Q: What are the target and the starting design?

A: The target is an isochorismatase-like domain-containing protein from Desulfitibacter: MIIVNCINKYFDLNGEKYLGNNCQQVIRNIREKLIIARKVGNPVIYVNDGMPQPKTKRQKFNNAVKEELELLAGESVIYTDTISSFYNTSLEMELDRKNINEIILVGAHTNTTIFFTAVEARIRGLSVIAFEECIISNDKIAHAVFINQMVKNHGIEVF

The binder is a nanobody, numbered sequentially along its chain: QVQLQESGGGLVEAGGSLRLSCLGSGLTSNILRTGWFRQAPGKEREFVASIMVFGPRTNYADSVKGRFTISRDNAKNTVYLQMSSLKPEDTAVYYCAGRVGRRRYVWGQGTQVTVSS

Folding the sequences together gives this model.
């Protein structure tokens, strides 16, 4: 299970790029999947576009993982400065080391990091699963269009 | 390495019920989808039902919709196929399959289901 950008910047009411009132339901839906993933031992990896070493209280808040999705010991955190979770990161190596051939993507944004990570995973021969209730964008039209593109043109299973 | 073992097959009269079980062992934590397939003598193996580990997402072949129910017990690492209103046409070897990659499956040994008229 790959949790993308579920940080306070996007998902907390006080976050600097808050995605709107649907965030709380999306976080609850992700938490339900996360509990199951941990129970069955499915690996959990966090991918964040935030600062690895935030300095101010405001930066520390914005870059922190949403409390409801708190990391457990042994779960990986990957930092990215692009819309690709694979580019210049350890993600591919971690997936290979764990013998992962199917991934679940949850988080933000449907039309950017979720979409590009999903497509790049497919190019690498990974199977990709998403749940519509576990992904979000600030652009409702882009959300619908990019889900359709994932399904129709990229062999991504969206439920 | 993943291993799957089916059980619960047998002989049953038409209109009867059976419950098949699929026990997973080994590195099953990377298997997100498990399903049932069946093969009648002289026919190709066909899809019956599948279930995802992450909630109520099930899929059924049209021939079994409303009669068969797939379920999962994550604590026991077991997938069930509840078969009801059985017909002679349901007679087959039933195989459990776990998806381990794109078009890659681990198969169990199969369990015989025979429905007498």
């Amino acid at each position: 299970m790959i949790i993308v950008n579920c940080i306070n910047k996007y998902f907390d009411l006080n976050g600097e790029k808050y995605l709107g009132n649907n965030c709380q339901q999306v976080i609850r839906n992700i938490r339900e999947k996360l509990i199951i993933a941990r129970k069955v031992g499915n690996p959990v990896i966090y991918v964040n576009d935030g600062m690895p070493q935030p300095k101010t209280k405001r930066q520390k808040f914005n870059n922190a993982v949403k409390e409801e999705l708190e990391l457990l010991a042994g779960e990986s955190v990957i930092y990215t400065d692009t819309i690709s979770s694979f580019y210049n990161t350890s993600l591919e190596m971690e997936l290979d080391r764990k013998n992962i051939n199917e991934i679940i993507l949850v988080g933000a944004h449907t039309n950017t990091t979720i979409f590009f990570t999903a497509v790049e995973a497919r190019i690498r021969g990974l199977s990709v699963i998403a749940f519509e209730e576990c992904i979000i964008s600030n652009d409702k039209i882009a959300h619908a269009v990019f889900i359709n593109q994932m399904v129709k043109n990229h062999g991504i299973e969206v439920f | 390495q993943v291993q799957l073992q089916e059980s619960g097959g047998g002989l049953v009269e038409a209109g009867g019920s059976l419950r098949l079980s699929c026990l997973g062992s080994g590195l099953t934590s990377n298997i997100l989808r498990t399903g049932w397939f069946r093969q009648a003598p002289g026919k190709e193996r066909e899809f019956v039902a599948s279930i995802m580990v992450f909630g109520p997402r099930t899929n059924y072949a049209d021939s079994v919709k409303g009669r068969f129910t797939i379920s999962r017990d994550n604590a026991k690492n077991t997938v069930y196929l509840q078969m009801s209103s059985l017909k002679p046409e349901d007679t087959a070897v039933y195989y459990c399959a776990g998806r381990v990659g794109r078009r890659r499956y681990v198969w169990g040994q199969g369990t015989q289901v025979t429905v007498s008229s």

All structures and outcomes here are computed predictions, plausible but unverified by measurement.

Q: How does the nanobody sit?

A: CDR2 covers a largely hydrophobic patch of target helix and strand, including Ile36, Ala37, Ile104, Phe131 and Phe159. CDR1 hydrogen-bonds to the target's Asn42, Lys98 and Asn99. The binder's Arg33 and Arg99 form salt bridges with target glutamates.

Q: The binder's Val53 grazes target Ile36 and Val40, and its Val100 grazes target Asn101. Does V53W+V100L weaken or strengthen binding?

A: It is predicted to weaken binding greatly, and no reliable pose emerges. Either larger side chain may crowd the interface, but their effects cannot be separated.

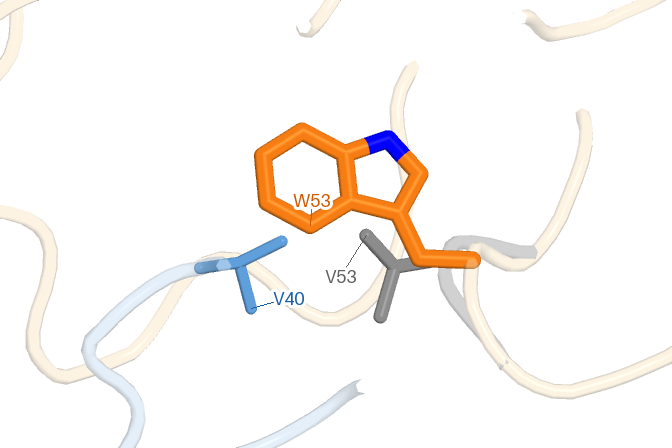
V53W beside target Val40, with the old side chain gray, the new one orange and target residues blue. Here and below, any dashes link polar atoms that lie close in one sampled model; only those that persist from model to model count as bonds in the text.

Q: The binder's Thr28 has no steady contact, and its Gly101 brushes target Asn101 and Ser127. Could T28V+G101D weaken the interaction?

A: Unlikely; it should strengthen it, and this design becomes the incumbent. Neither position gains contacts, so the cause is unclear. Elsewhere, binder Leu27 now rests on target Asn99, and binder Arg57 meets target Phe131 while nearing the like-charged Lys33.

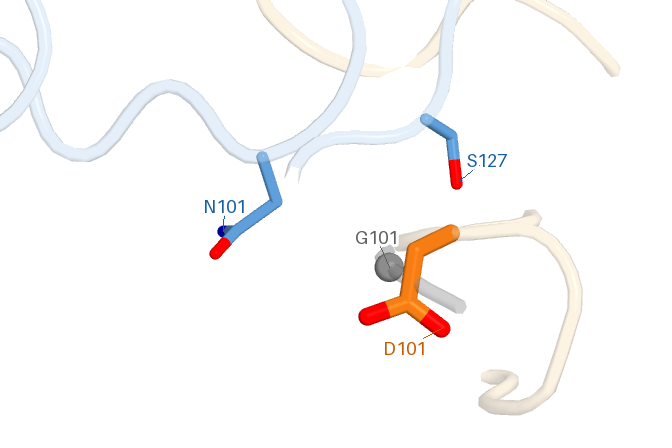
G101D with target Asn101 and Ser127.

Q: Arg33 in CDR1 forms a salt bridge with target Glu157. Evaluate R33Q: better binder, worse binder, or equivalent?

A: A far worse binder in the prediction, with no dependable placement. Glutamine is polar but shorter and neutral, so it probably cannot replace the charge pairing.

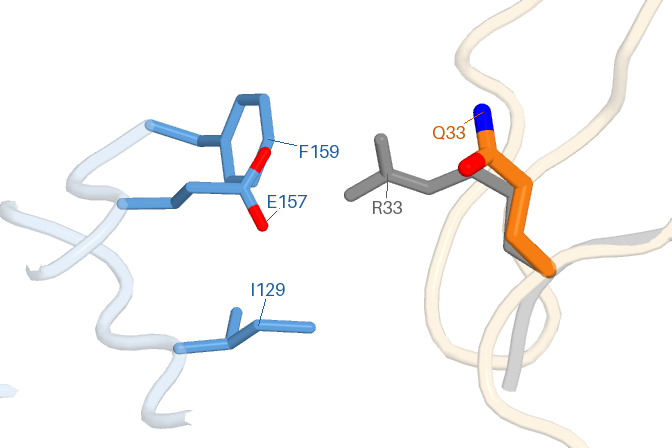
R33Q overlaid on the earlier pose, with target Ile129, Glu157 and Phe159.

Q: Phe54 in CDR2 nestles against target Lys33, Ile36, Ala37, Ile104 and Phe131. Does F54W show enhanced affinity over the incumbent?

A: No, predicted affinity is greatly diminished, and the pose is uncertain. Tryptophan is still aromatic, but its double ring may be too bulky for this pocket between helix and strands.

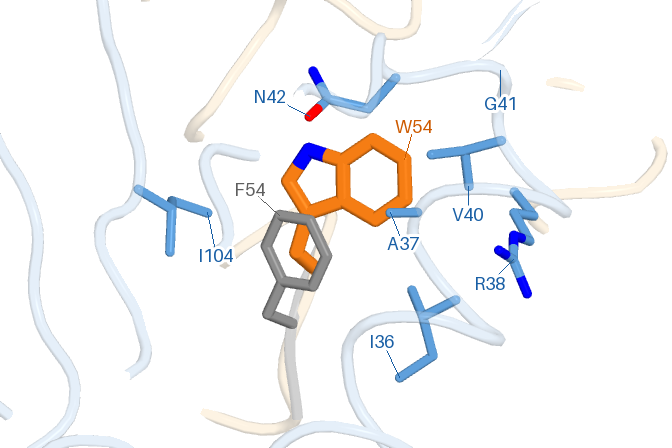
F54W overlaid on the earlier pose, near target Ile36, Ala37, Asn42 and Ile104.

Q: The binder's Phe54 occupies that pocket, while its Asp101 skims target Asn101 and Ser127. Tell me whether F54L+D101S gains or loses affinity.

A: It is expected to lose a great deal, and no convincing complex forms. Removing the ring, the negative charge or both could be responsible.

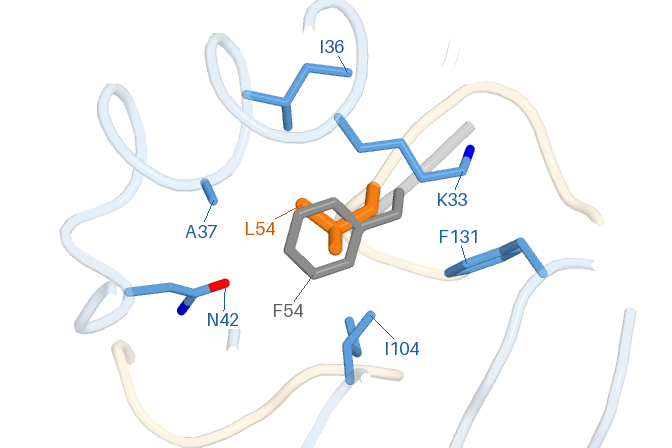
F54L among target Lys33, Ile36, Ala37, Asn42, Ile104 and Phe131.

Q: Arg99 in CDR3 bridges target Glu102 and Glu157. Does R99Y weaken or strengthen binding?

A: It weakens modelled binding sharply, leaving no trustworthy pose. Tyrosine can donate a hydrogen bond, but these neighboring carboxylates likely need a positive partner.

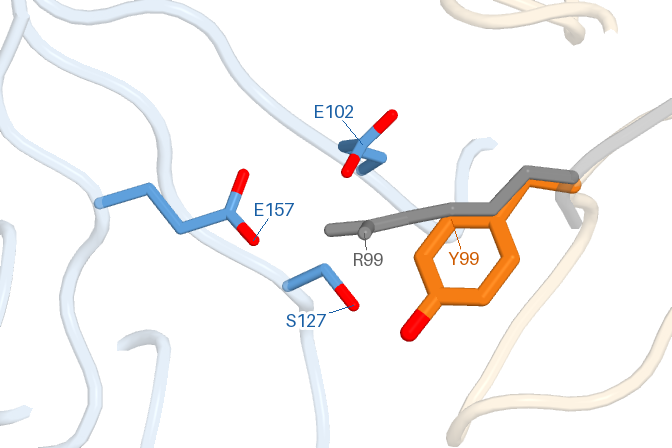
R99Y with target Glu102, Ser127 and Glu157.

Q: Back at the binder's Arg33, paired with target Glu157, could R33Y weaken the interaction?

A: Yes, it likely weakens it severely, and the binder finds no settled position. A large aromatic does not rescue the site any more than glutamine does, which points to charge as the requirement.

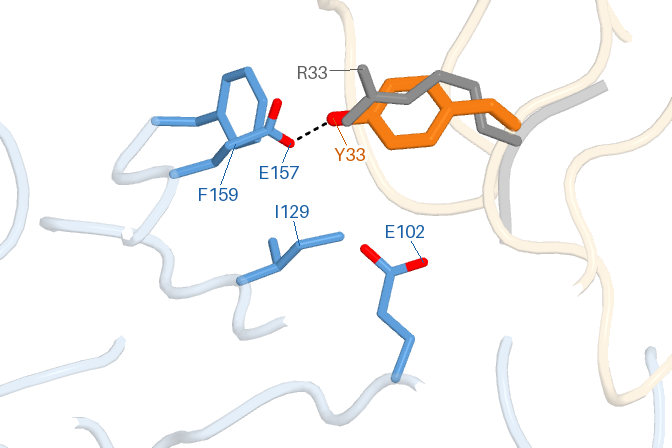
R33Y with target Glu102, Ile129, Glu157 and Phe159.

Q: The binder's Phe54 has mostly nonpolar neighbors, such as target Ile36 and Ile104. Evaluate F54Q: better, worse, or equivalent?

A: Far worse, by prediction, with no credible pose. An amide probably pays to shed its water here and recovers little of the ring's packing.

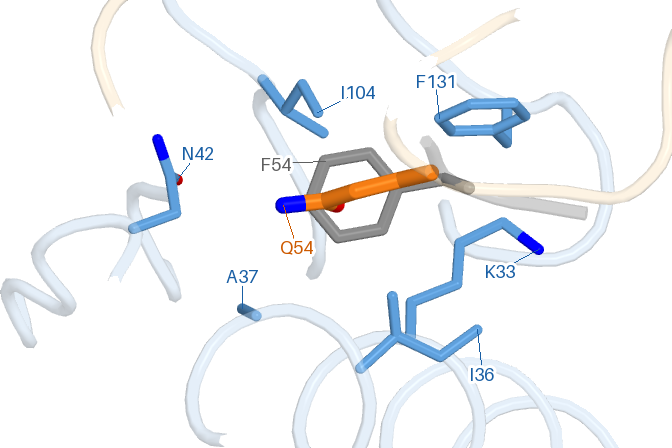
F54Q overlaid on the earlier pose, near target Ile36, Ala37, Ile104 and Phe131.

Q: The binder's Leu27 lies against target Asn99, and its Asp101 lightly touches target Asn101 and Ser127. Does L27I+D101T show enhanced affinity over the incumbent?

A: No, computed affinity is diminished. Binder Ile27 has no steady contact, Thr101 stays marginal, and framework Asn74 leaves target Lys39. Isoleucine's branching near the backbone may spoil the reach to the target, though the lost charge could also matter.

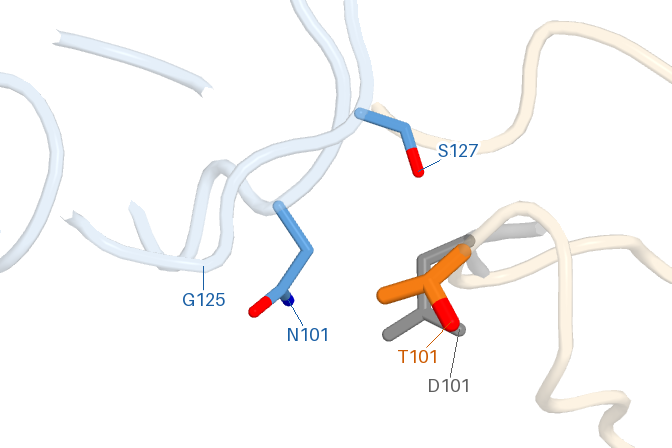
D101T with target Asn101, Gly125 and Ser127.

Q: The binder's Ser29 touches target Gly41 and hydrogen-bonds through its backbone to Asn42, while binder Arg33 pairs with target Glu157. Does S29A+R33A gain or lose affinity?

A: It loses much of its predicted affinity and has no reliable pose. Losing the salt bridge could be enough, given the other Arg33 substitutions, so this says little about alanine at position 29.

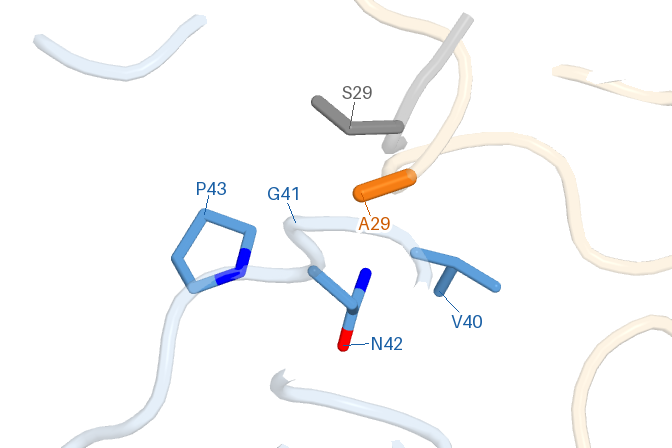
S29A overlaid on the earlier pose, with target Val40, Gly41, Asn42 and Pro43.

Q: Leu32 in CDR1 packs against target Glu102 and Ile104. Does L32N weaken or strengthen binding?

A: It is predicted to weaken binding greatly. The asparagine keeps touching Ile104 and adds hydrogen bonds to target Asn42 and Glu102, but binder Arg57 leaves target Phe131 and binder Asn74 leaves target Lys39. The new bonds probably fail to repay the cost of burying a polar group in place of leucine.

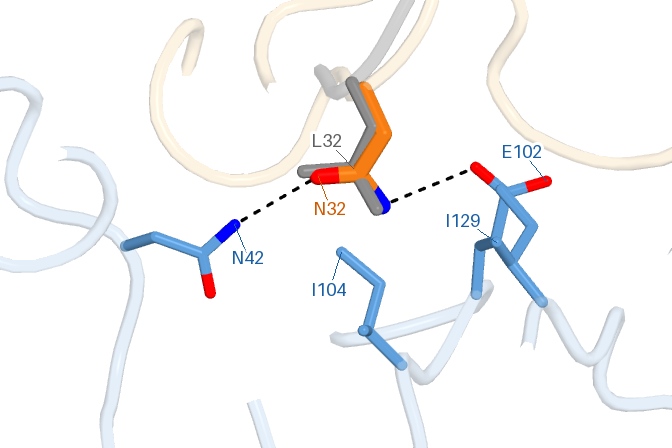
L32N with target Asn42, Glu102, Ile104 and Ile129.

Q: The binder's Phe54 spans the pocket from target Lys33 to Phe131. Could F54L alone weaken the interaction?

A: Yes, it likely weakens it. Leucine keeps target Ile36, Ala37 and Ile104 and makes a backbone hydrogen bond to Lys33, but no longer reaches Phe131, suggesting an underfilled pocket. Binder Leu27 and Asn74 lose packing, while binder Arg102 gains some on target Arg122. The drop is milder than with F54L+D101S, implying that D101S adds harm there.

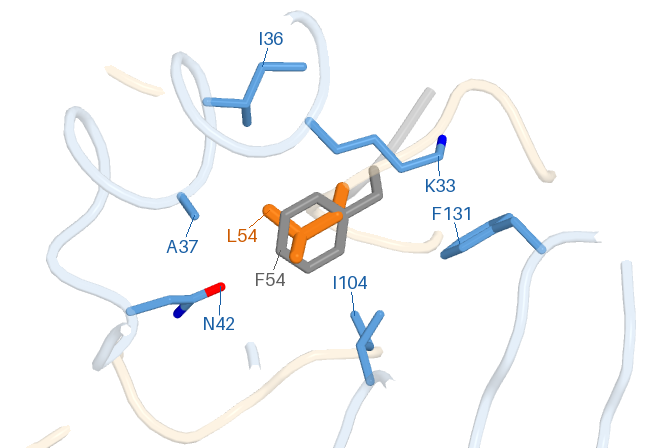
F54L with target Lys33, Ile36, Ala37, Asn42, Ile104 and Phe131.

Q: The binder's Leu32 sits on target Glu102 and Ile104. Evaluate L32F: better, worse, or equivalent?

A: A much worse binder in the model, with no well-defined pose. The rigid ring may not fit. Together with L32N, this suggests the site needs both leucine's hydrophobicity and its size.

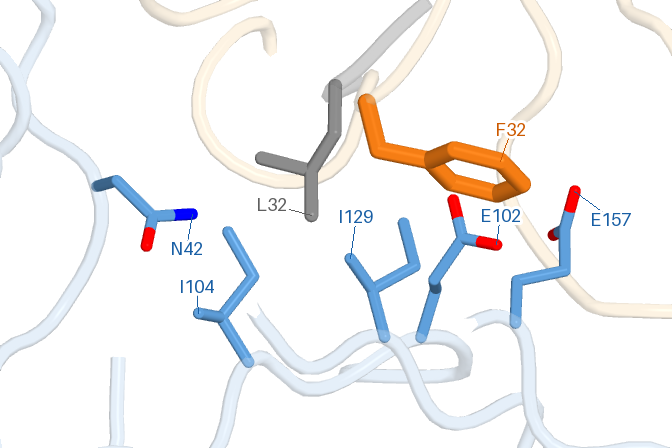
L32F overlaid on the earlier pose, near target Asn42, Glu102, Ile104 and Ile129.

Q: Arg102 in CDR3 lies near the target's positive Arg122, and packs against and hydrogen-bonds with Ser127 and Gly155, both bonds involving backbone. Does R102Q show enhanced affinity over the incumbent?

A: No, expected affinity falls steeply, and the placement becomes uncertain. Arginine's reach and hydrogen bonding apparently outweigh any repulsion from the neighboring charge.

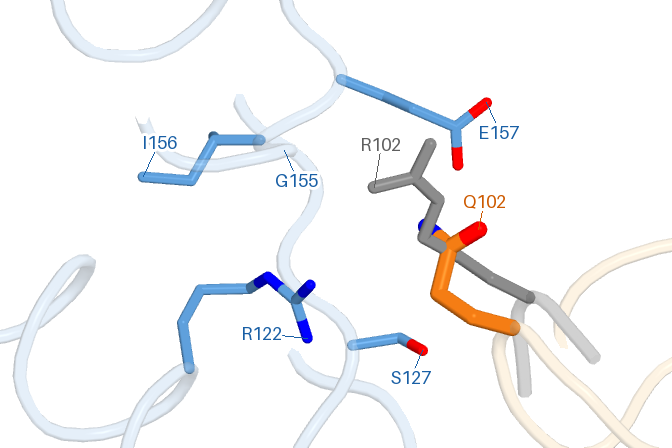
R102Q overlaid on the earlier pose, near target Arg122, Ser127 and Gly155.

Q: Ser29 in CDR1 rests on target Gly41, with a backbone hydrogen bond to Asn42. Tell me whether S29G gains or loses affinity.

A: It gains predicted affinity and becomes the incumbent, retaining T28V+G101D. The Gly41 contact goes, but the hydrogen bond survives, and binder Leu32 shifts from target Glu102 to Asn42. Glycine may let the loop settle more comfortably against the target.

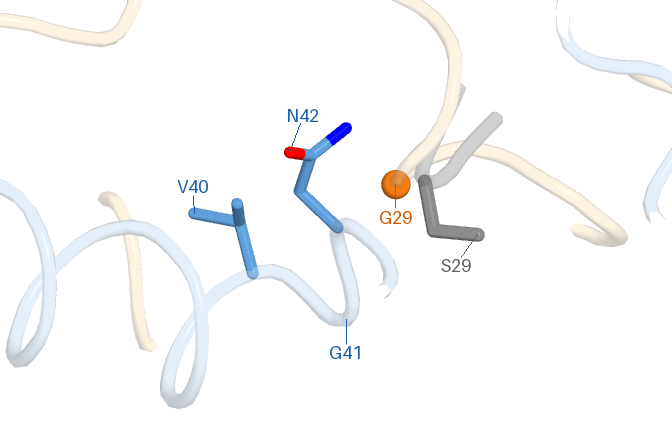
S29G with target Val40, Gly41 and Asn42.

Q: The binder's Gly29 bonds to target Asn42, and its Asp101 just reaches target Asn101 and Ser127. Does G29S+D101G weaken or strengthen binding?

A: It weakens computed binding greatly. Serine regains target Gly41, binder Leu32 moves back from target Asn42 to Glu102, and binder Asn74 and Val100 lose their packing on target Lys39 and Asn101. The loss seems larger than reversing S29G alone would explain, hinting that the aspartate helps, although its sparse contacts do not show how.

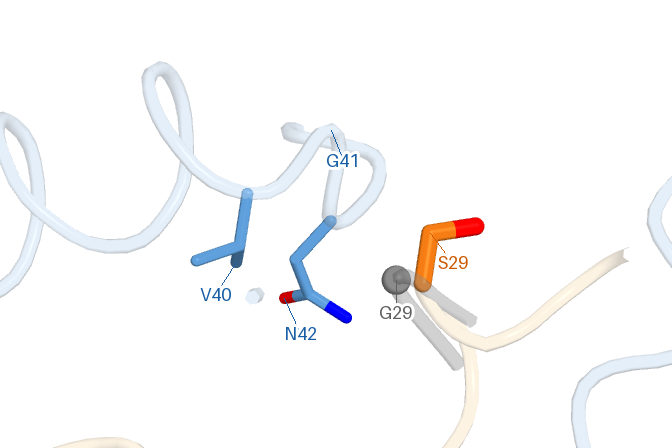
G29S with target Val40, Gly41 and Asn42.

Q: Met52 in CDR2 lies across target Ile129, Phe131 and Phe159. Could M52A weaken the interaction?

A: Yes, it likely weakens it drastically, with no dependable pose. A methyl group is probably too short to cover this hydrophobic surface.

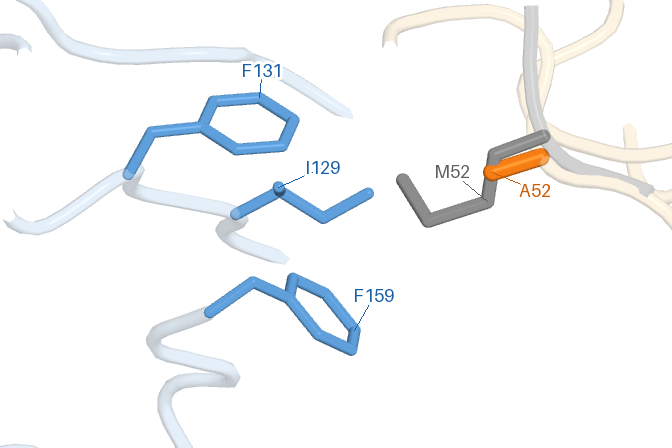
M52A overlaid on the earlier pose, with target Ile129, Phe131 and Phe159.

Q: Gly55 in CDR2 only grazes target Ile36. Evaluate G55L: better, worse, or equivalent?

A: A better binder by prediction, and the new incumbent. Leucine packs against target Phe131 and Phe159, plausibly burying aromatic surface that glycine leaves open. Binder Phe54 adds a backbone hydrogen bond to target Lys33 and contact with Asn42. Binder Leu32 trades target Asn42 for Glu102, and binder Met52 leaves target Ile129.

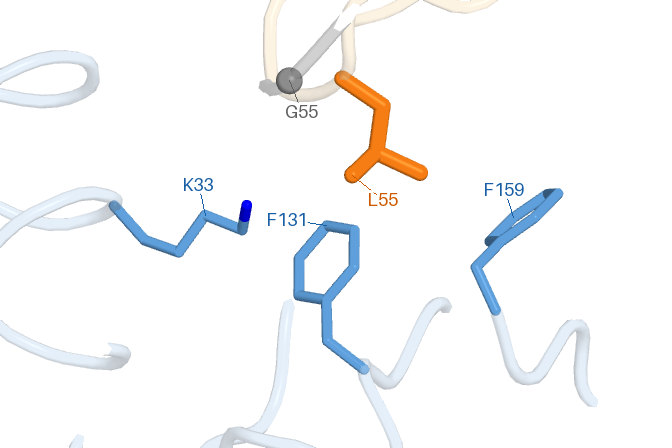
G55L with target Lys33, Phe131 and Phe159.

Q: Which design is best overall?

A: The one carrying T28V+S29G+G55L+G101D, predicted to bind far better than the start, with a confidently modelled interface: QVQLQESGGGLVEAGGSLRLSCLGSGLVGNILRTGWFRQAPGKEREFVASIMVFLPRTNYADSVKGRFTISRDNAKNTVYLQMSSLKPEDTAVYYCAGRVDRRRYVWGQGTQVTVSS

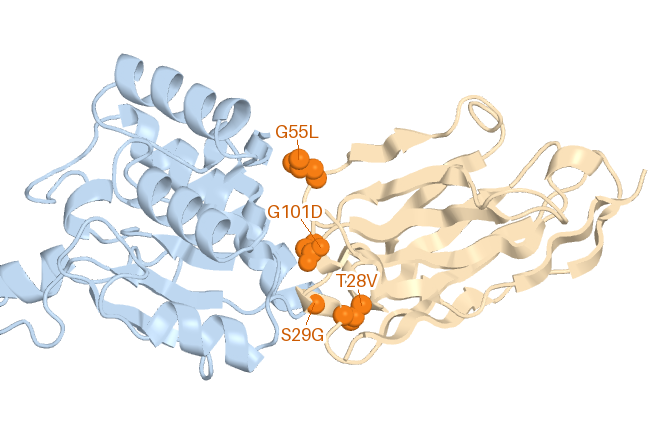
The whole final complex, with the target pale blue, the binder pale orange and side chains that differ from the start as orange spheres.

Q: What does this target want from a binder?

A: The predictions favor well-fitted hydrophobic side chains beside a charged anchor. Binder Phe54 fills the pocket around target Ile36, Ala37, Ile104 and Phe131, binder Met52 and Leu55 cover the adjoining aromatic surface, and binder Leu32 sits on target Ile104. Binder Arg33 and Arg99 supply positive charge to the target's Glu157 and Glu102, while binder Arg102 reaches target Ser127 and Gly155.

At the binder's edges, the predictions favor glycine at 29, with its backbone bond to target Asn42, and more tentatively aspartate at 101. Val28 is carried along without evidence of its own benefit. They argue against neutral replacements for those three arginines, polar or bulkier residues at 32 and 54, and smaller ones at 52 and 54. Added bulk is favored at 55, where there seems to be room and a nonpolar surface to meet it.